# Side-chain replacements in a minibinder against a Nonomuraea protoporphyrinogen IX oxidase

The target was a menaquinone-dependent protoporphyrinogen IX oxidase from Nonomuraea, possibly a single domain of it. The site spanned helices, strands and adjoining loops, and was largely hydrophobic with a few charged side chains.

Target sequence: MRVAIIVDRTGPDRLLADWLAERACEEGYEVDLIDLAQAADLEPWLEDADVLVVVTPCALPPGKPIIQI

Starting design, a helical minibinder of 94 residues: SDEEKEEMEEILALLERAVTKLANLVANSRFSDGGAALKEVIIFVIRALIEYIDFVERELDESGIDDETKEEFRRKLKNFKKELAELLEEVENQ

Computed backbone of the complex, before any changes:
Amino acid sequence: MRVAIIVDRTGPDRLLADWLAERACEEGYEVDLIDLAQAADLEPWLEDADVLVVVTPCALPPGKPIIQI
Amino acid sequence: SDEEKEEMEEILALLERAVTKLANLVANSRFSDGGAALKEVIIFVIRALIEYIDFVERELDESGIDDETKEEFRRKLKNFKKELAELLEEVENQ
Repeated sequence: MRVAIIVDRTGPDRLLADWLAERACEEGYEVDLIDLAQAADLEPWLEDADVLVVVTPCALPPGKPIIQI
Repeated sequence: SDEEKEEMEEILALLERAVTKLANLVANSRFSDGGAALKEVIIFVIRALIEYIDFVERELDESGIDDETKEEFRRKLKNFKKELAELLEEVENQ
């Protein structure tokens, strides 16, 4: 299962996102850690992921399983 | 130190937001209609946050923050863990 973790790595959420990404890899997930500060376009990542974990508050696309924290 | 206290206050604010968001998600989610992937990852996130709080408690204990503030922060961390454990049980019973 593919999980995309979305965070602004220039902010305080980075530590939690890094923690979640490392734990998800240990659990056997395919993980993409996506930095909002550097991503020009989220759509390619969103299409490939089965579930999104959004650590930094941002606008969310409809229709995909999303966990926002 | 004042810096350590400020850093811990930021972490507590992030955890409060995360717990609040997860509680709303669990309350509004129906997993019976093909939400198995969402349910699995919610369980993972809750468990990972509980472990993160354990780490934060150790960092707090080693910090130079005054004892009265440490006790206040420990109470908040314990409450977040209790809330996460209750959410985990709720999700697993769905």

Binder helix 1 lay against target Asp13 and the target's C-terminal residues, while helix 2 ran from target Met1 to target Trp19. Below, residues marked "target" belong to the oxidase and all others to the binder. Each design was made from the running best and compared with it. All structures were predicted by computer, and all outcomes were calculated from their interfaces rather than measured.

## 1. Arg17Glu and Phe44Tyr

With Arg17Glu and Phe44Tyr, the design ranked lower than the start. Arg17 had formed a salt bridge with target Asp13 and hydrogen bonds to the backbone of target Val55 and Ile69, whereas Glu17 held no lasting contact. Tyr44 gained a hydrogen bond to the backbone of target Leu20 but left target Glu27. Charge reversal near an aspartate was a plausible cause, though it was not tested alone.

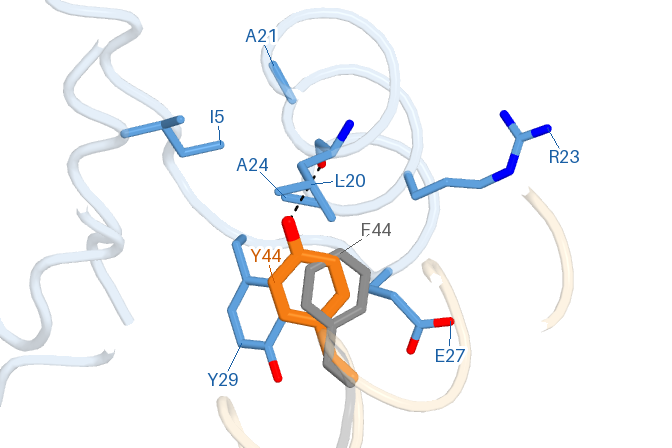
Phe44Tyr beside target Leu20, Arg23 and Tyr29, with the old side chain gray, the new one orange and target residues blue. These views use one predicted model apiece and draw its polar contacts as dashes; the description keeps to bonds found in a majority of the models.

## 2. Ala37Leu and Glu51Tyr

Ala37Leu with Glu51Tyr was predicted to be harmful. Leu37 rested on target Met1 as alanine had, while Tyr51 gave up a salt bridge with target Arg23 and only grazed target Trp19. The added bulk apparently brought little useful packing.

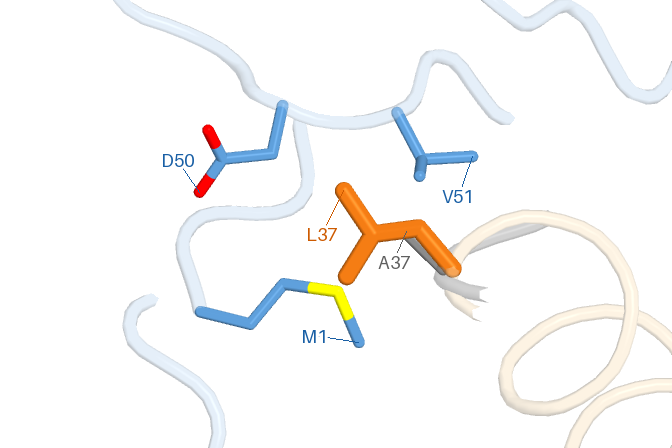
Ala37Leu with target Met1, Asp50 and Val51.

## 3. Leu49Arg and Tyr52Leu

Leu49Arg and Tyr52Leu together were predicted to weaken binding greatly. Arg49 stayed against target Leu16, while Leu52 kept target Trp19 but lost that leucine. Elsewhere, Arg17 lost its hydrogen bonds to the target backbone. A charge on a hydrophobic surface and the removal of an aromatic ring could both have contributed.

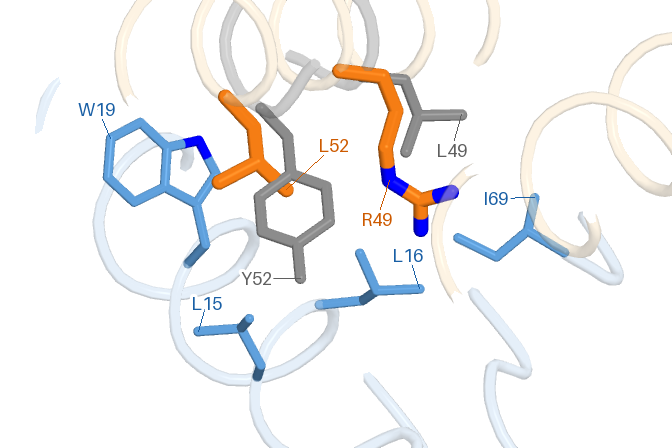
Tyr52Leu and Leu49Arg with target Leu16 and Trp19.

## 4. Ile42Leu and Glu51Asn

Ile42Leu and Glu51Asn left the ranking about level and were not kept. Leu42 preserved the packing against target Ile67, as might be expected of an isomer. Asn51 merely brushed target Trp19, which suggested that the lost salt bridge to target Arg23 was dispensable.

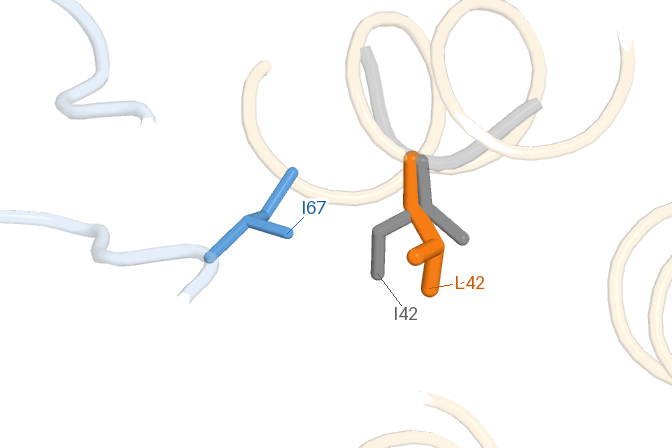
Ile42Leu next to target Ile67.

## 5. Val41Met and Glu51Ser

Val41Met with Glu51Ser was predicted to be harmless, but was not adopted. The longer Met41 kept target Met1 and Val51 and exchanged target Ile67 for target Val3 and Tyr29. Ser51 traded the salt bridge for a hydrogen bond to target Trp19. Gains and losses may have balanced.

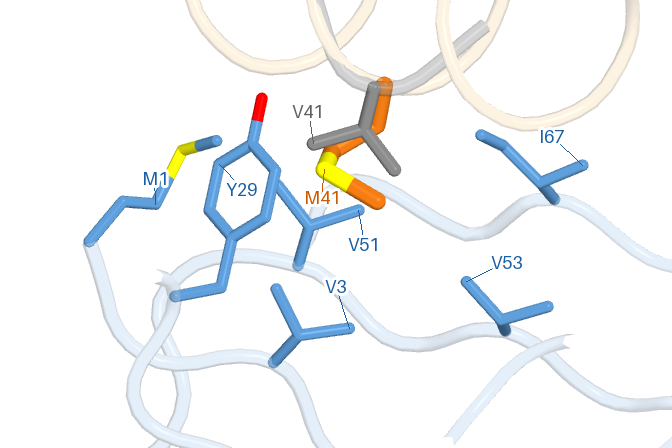
Val41Met among target Met1, Val3, Tyr29, Val51 and Ile67.

## 6. Glu51Val and Tyr52His

The design carrying Glu51Val and Tyr52His ranked lower. Val51 lay against target Trp19 instead of pairing with target Arg23. His52 also met the tryptophan but lost target Leu16, and Phe55 came away from target Trp19. A smaller, more polar ring at 52 probably covered this patch less well.

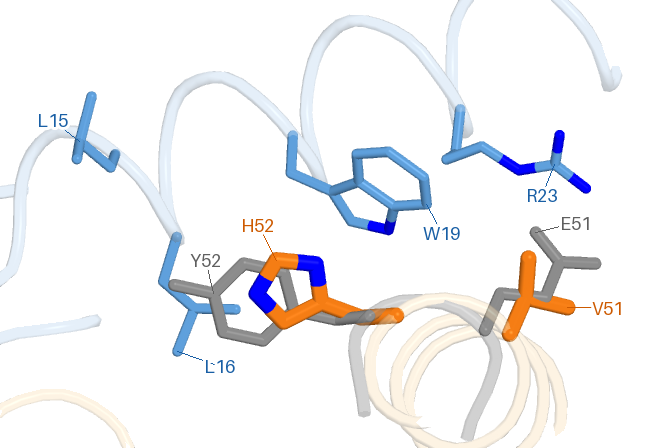
Tyr52His and Glu51Val with target Leu16, Trp19 and Arg23.

## 7. Phe44Val and Leu49Ala

Phe44Val and Leu49Ala were predicted to weaken binding. Val44 retained target Arg23 and Ala24 but fell short of target Glu27 and Tyr29, and Ala49 scarcely reached target Leu16. New packing by Val41 and Val45 apparently could not make up for the shortened side chains.

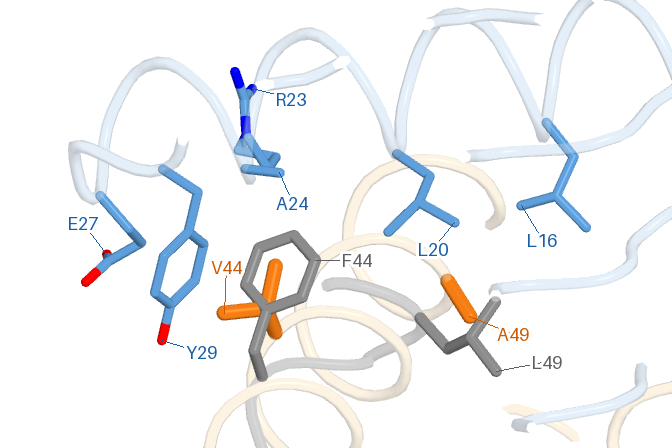
Phe44Val and Leu49Ala with target Leu16, Arg23, Ala24, Glu27 and Tyr29.

## 8. Tyr52Phe and Phe55His

Tyr52Phe with Phe55His ranked higher and succeeded the starting design as the running best. Phe52 still contacted target Leu16 and Trp19, and His55 still contacted target Trp19, while Val45 lost its packing with target Val53. The contacts did not explain the gain, although a ring without a hydroxyl may have suited the hydrophobic patch better.

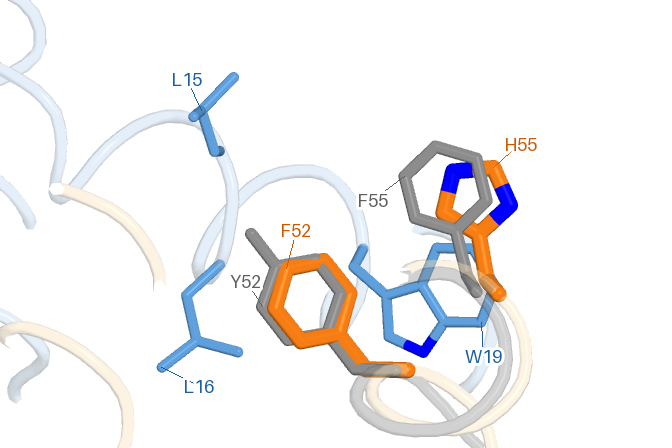
Tyr52Phe and Phe55His with target Leu15, Leu16 and Trp19.

## 9. Ile42Trp and Phe44Tyr

Adding Ile42Trp and Phe44Tyr was predicted to be harmful. Trp42 remained on target Ile67, and Tyr44 kept the phenylalanine's partners while adding packing and a backbone hydrogen bond with target Leu20. However, Glu40 lost its hydrogen bond and packing with target Tyr29, so the larger side chains may have disturbed the neighbouring fit.

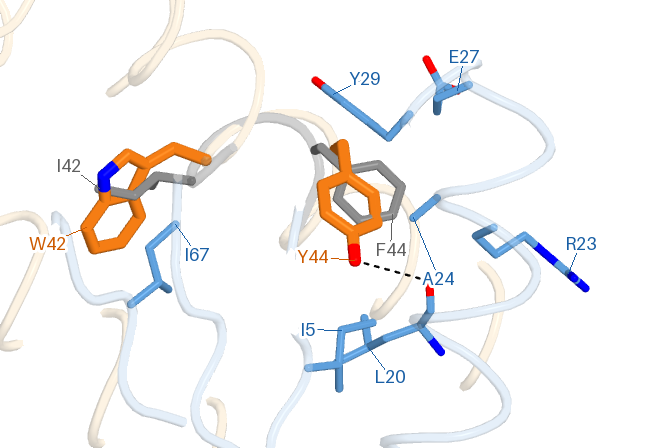
Phe44Tyr and Ile42Trp with target Leu20, Tyr29 and Ile67.

## 10. Lys21Asn and Glu51Gln

Lys21Asn and Glu51Gln were predicted to strengthen binding, and both were carried forward alongside Phe52 and His55. Asn21 lay against target Ile69 as lysine had. Glu51 had by now only glancing contact with target Trp19 and Arg23, and Gln51 behaved alike. No new contact accounted for the gain, but neutral amides may have been cheaper to shield from water than unpaired charges.

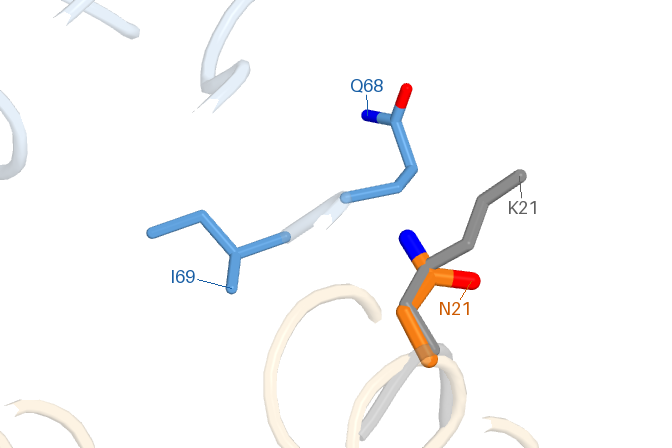
Lys21Asn beside target Gln68 and Ile69.

## 11. Gly35Ser and Leu38Lys

Gly35Ser and Leu38Lys made little difference, and the running best stood. Loop position 35 had no stable target contact before or after. Lys38 kept the leucine's contacts with target Pro65 and Ile67, presumably through the hydrocarbon part of its side chain.

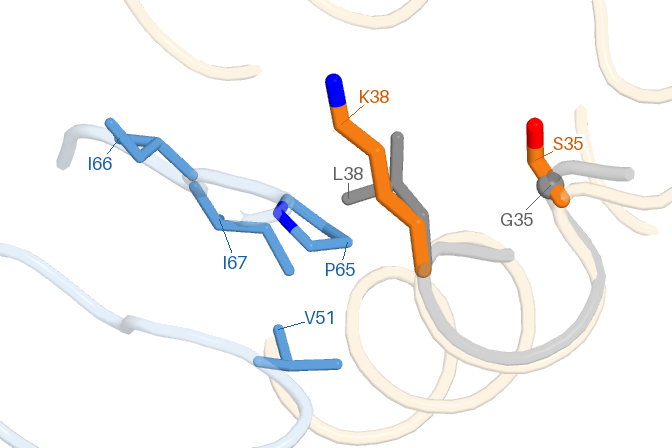
Leu38Lys and Gly35Ser with target Pro65 and Ile67.

## 12. Glu10Gly and Leu49Thr

Combining Glu10Gly with Leu49Thr gave a lower-ranking design. Gly10 lost the contact with target Pro12, and Thr49 only skimmed target Leu16 and Leu20. Elsewhere, Leu22 left target Ile69. Like alanine, threonine may have been too short to stand in for leucine.

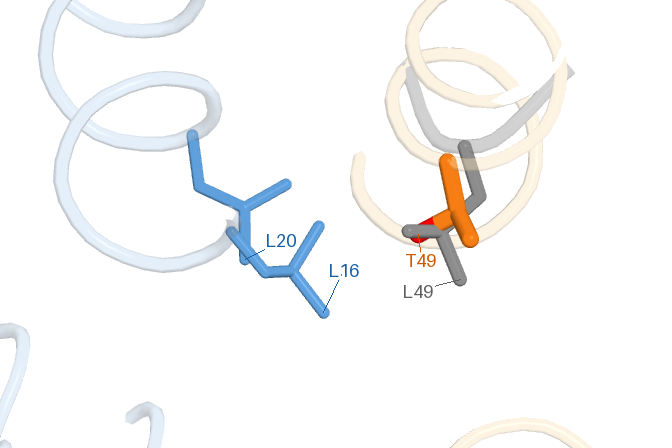
Leu49Thr with target Leu16 and Leu20.

## 13. Asn28Glu and Glu62Ala

Asn28Glu and Glu62Ala were predicted to be harmless and were not retained. Neither position engaged the target consistently with either side chain, which probably explained the indifference.

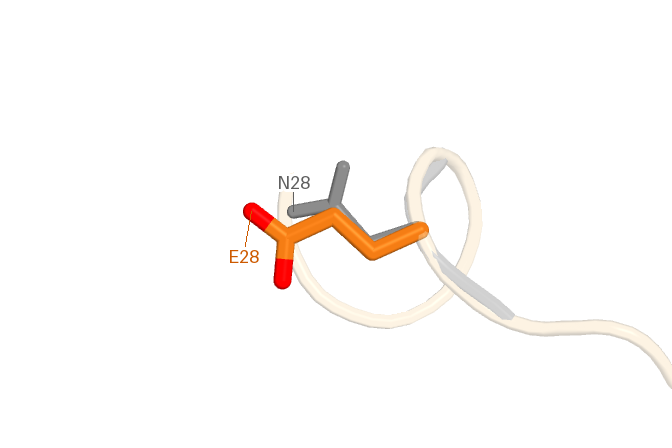
Asn28Glu, with no target residue near enough to be drawn.

## 14. Glu40Asp and Ala48Ser

With Glu40Asp and Ala48Ser, the design ranked about level with the running best and did not displace it. The shorter Asp40 lost packing with target Met1 and the hydrogen bond to target Tyr29, which suggested that neither was essential, although Val41 picked up contact with that tyrosine. Ser48 preserved the backbone hydrogen bond to target Trp19 and the packing against target Arg23.

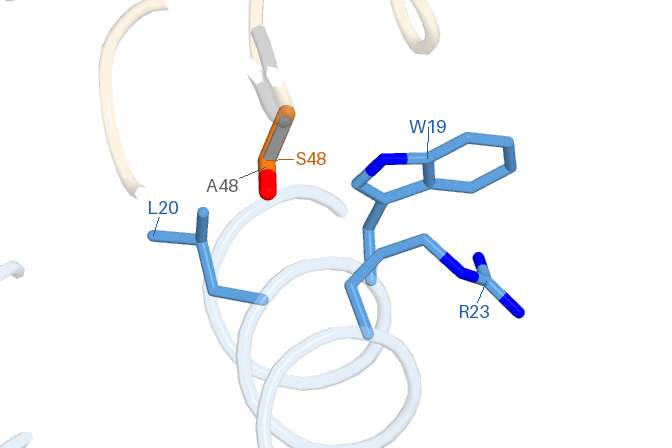
Ala48Ser with target Trp19, Leu20 and Arg23.

## 15. Val45Arg and Ala48Ser

Val45Arg with Ala48Ser ranked far lower. The binder could not be placed reliably on the target, so no new contacts could be read. Because Ser48 had been tolerated in design 14, Arg45 was the likely cause. Val45 had lightly touched target Leu20, Val53 and Ile69, a hydrophobic setting ill suited to a long, charged side chain.

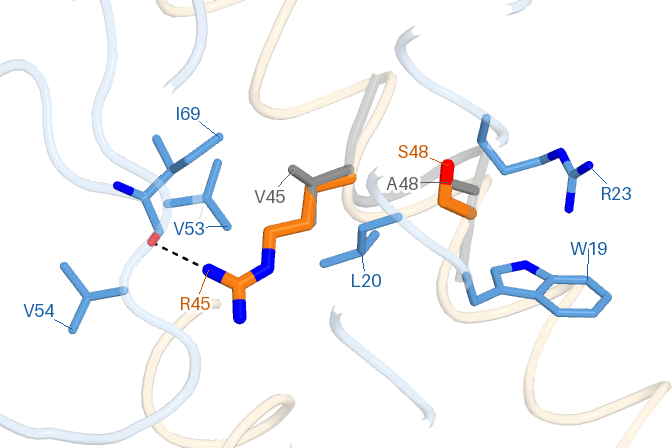
Ala48Ser and Val45Arg with target Trp19, Leu20, Val53 and Ile69.

## 16. Asn21Ile and Leu22Phe

Asn21Ile and Leu22Phe were predicted to be very harmful. Both kept target Ile69, with Ile21 adding target Gln68 and Phe22 adding target Ile67, which Leu25 no longer contacted. The ring may have crowded out Leu25, but the contacts did not clearly explain so large a drop.

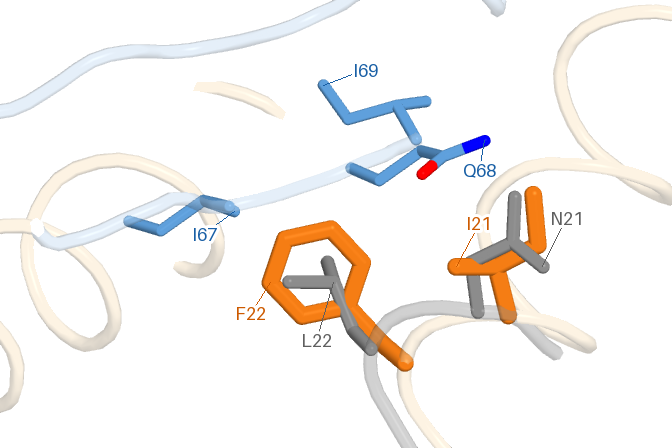
Leu22Phe and Asn21Ile with target Ile67, Gln68 and Ile69.

## 17. Glu10Gly and Glu68Gly

Glu10Gly and Glu68Gly left the ranking essentially unchanged and were set aside. Gly10 again lost target Pro12, while position 68 in binder helix 3 had no persistent contact either way. This tolerance pointed to Leu49Thr as the main liability in design 12.

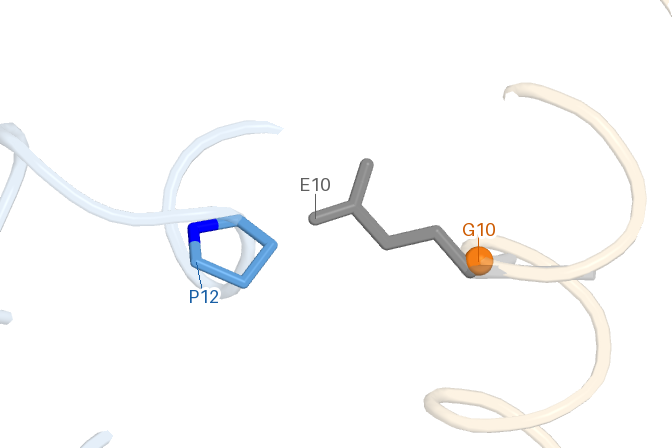
Glu10Gly near target Pro12.

## 18. Arg17His and Leu22Lys

For Arg17His with Leu22Lys, the prediction was much weaker binding. His17 lost the salt bridge to target Asp13 and the hydrogen bond to the backbone of target Val55, and only grazed target Ile69. Lys22 gave up the leucine's packing against that isoleucine. Both the polar and the hydrophobic losses may have mattered.

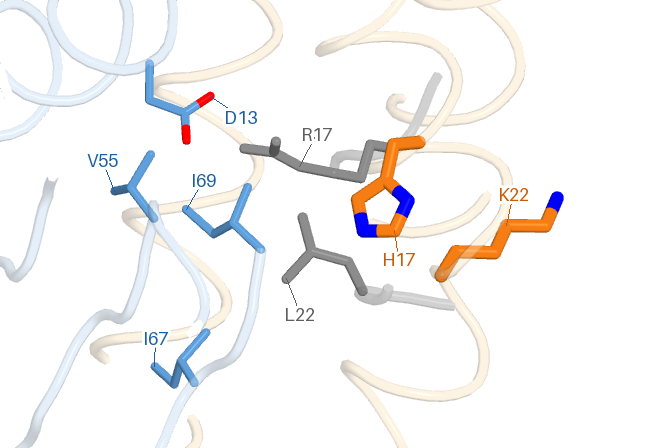
Arg17His and Leu22Lys with target Asp13, Val55 and Ile69.

## 19. Ala18Asp and Gln51Met

The pairing of Ala18Asp and Gln51Met ranked lower. Ala18 had faintly contacted target Leu16 and Ile69, whereas Asp18 pressed against the latter. Met51 settled on target Arg23, and Leu14 lost target Asp13. A carboxylate among hydrophobic side chains was a plausible cost, though it was not isolated.

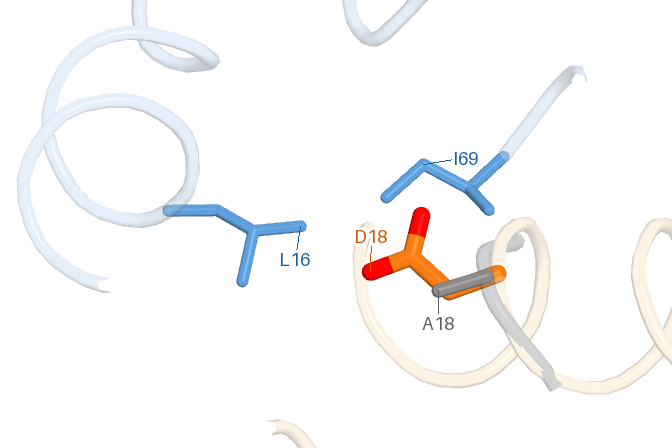
Ala18Asp with target Leu16 and Ile69.

## The final design and the target's preferences

Design 10 was the overall best, carrying Lys21Asn, Glu51Gln, Tyr52Phe and Phe55His. It ranked far higher than the start, and its interface was predicted with confidence.

Final sequence: SDEEKEEMEEILALLERAVTNLANLVANSRFSDGGAALKEVIIFVIRALIQFIDHVERELDESGIDDETKEEFRRKLKNFKKELAELLEEVENQ

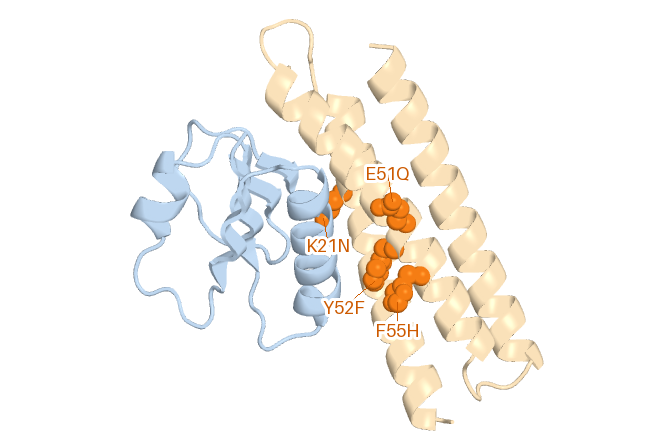
The whole final complex, with the target pale blue, the binder pale orange and side chains that differ from the start as orange spheres.

The predictions favored a hydrophobic face supported by a polar anchor, although paired replacements left each position's role an inference. On helix 1, they favored arginine at 17, bridging target Asp13 and the backbone of target Val55, and leucine at 22 against target Ile69. On helix 2, they favored phenylalanine at 44 across target Arg23, Ala24, Glu27 and Tyr29, leucine at 49 on target Leu16, and Phe52 together with His55 around target Trp19. Neutral amides at 21 and 51 were predicted to be helpful as a pair. Contact positions 10, 38, 40, 41 and 48 tolerated some variation, and 42 accepted leucine.

The predictions disfavored designs that put charges at 18, 22, 45 or 49, all facing hydrophobic target residues, or that replaced Arg17. They also argued against shrinking 44 or 49, using leucine or histidine at 52, and adding aromatic bulk at 22, 42 or 44, even where it brought extra contacts.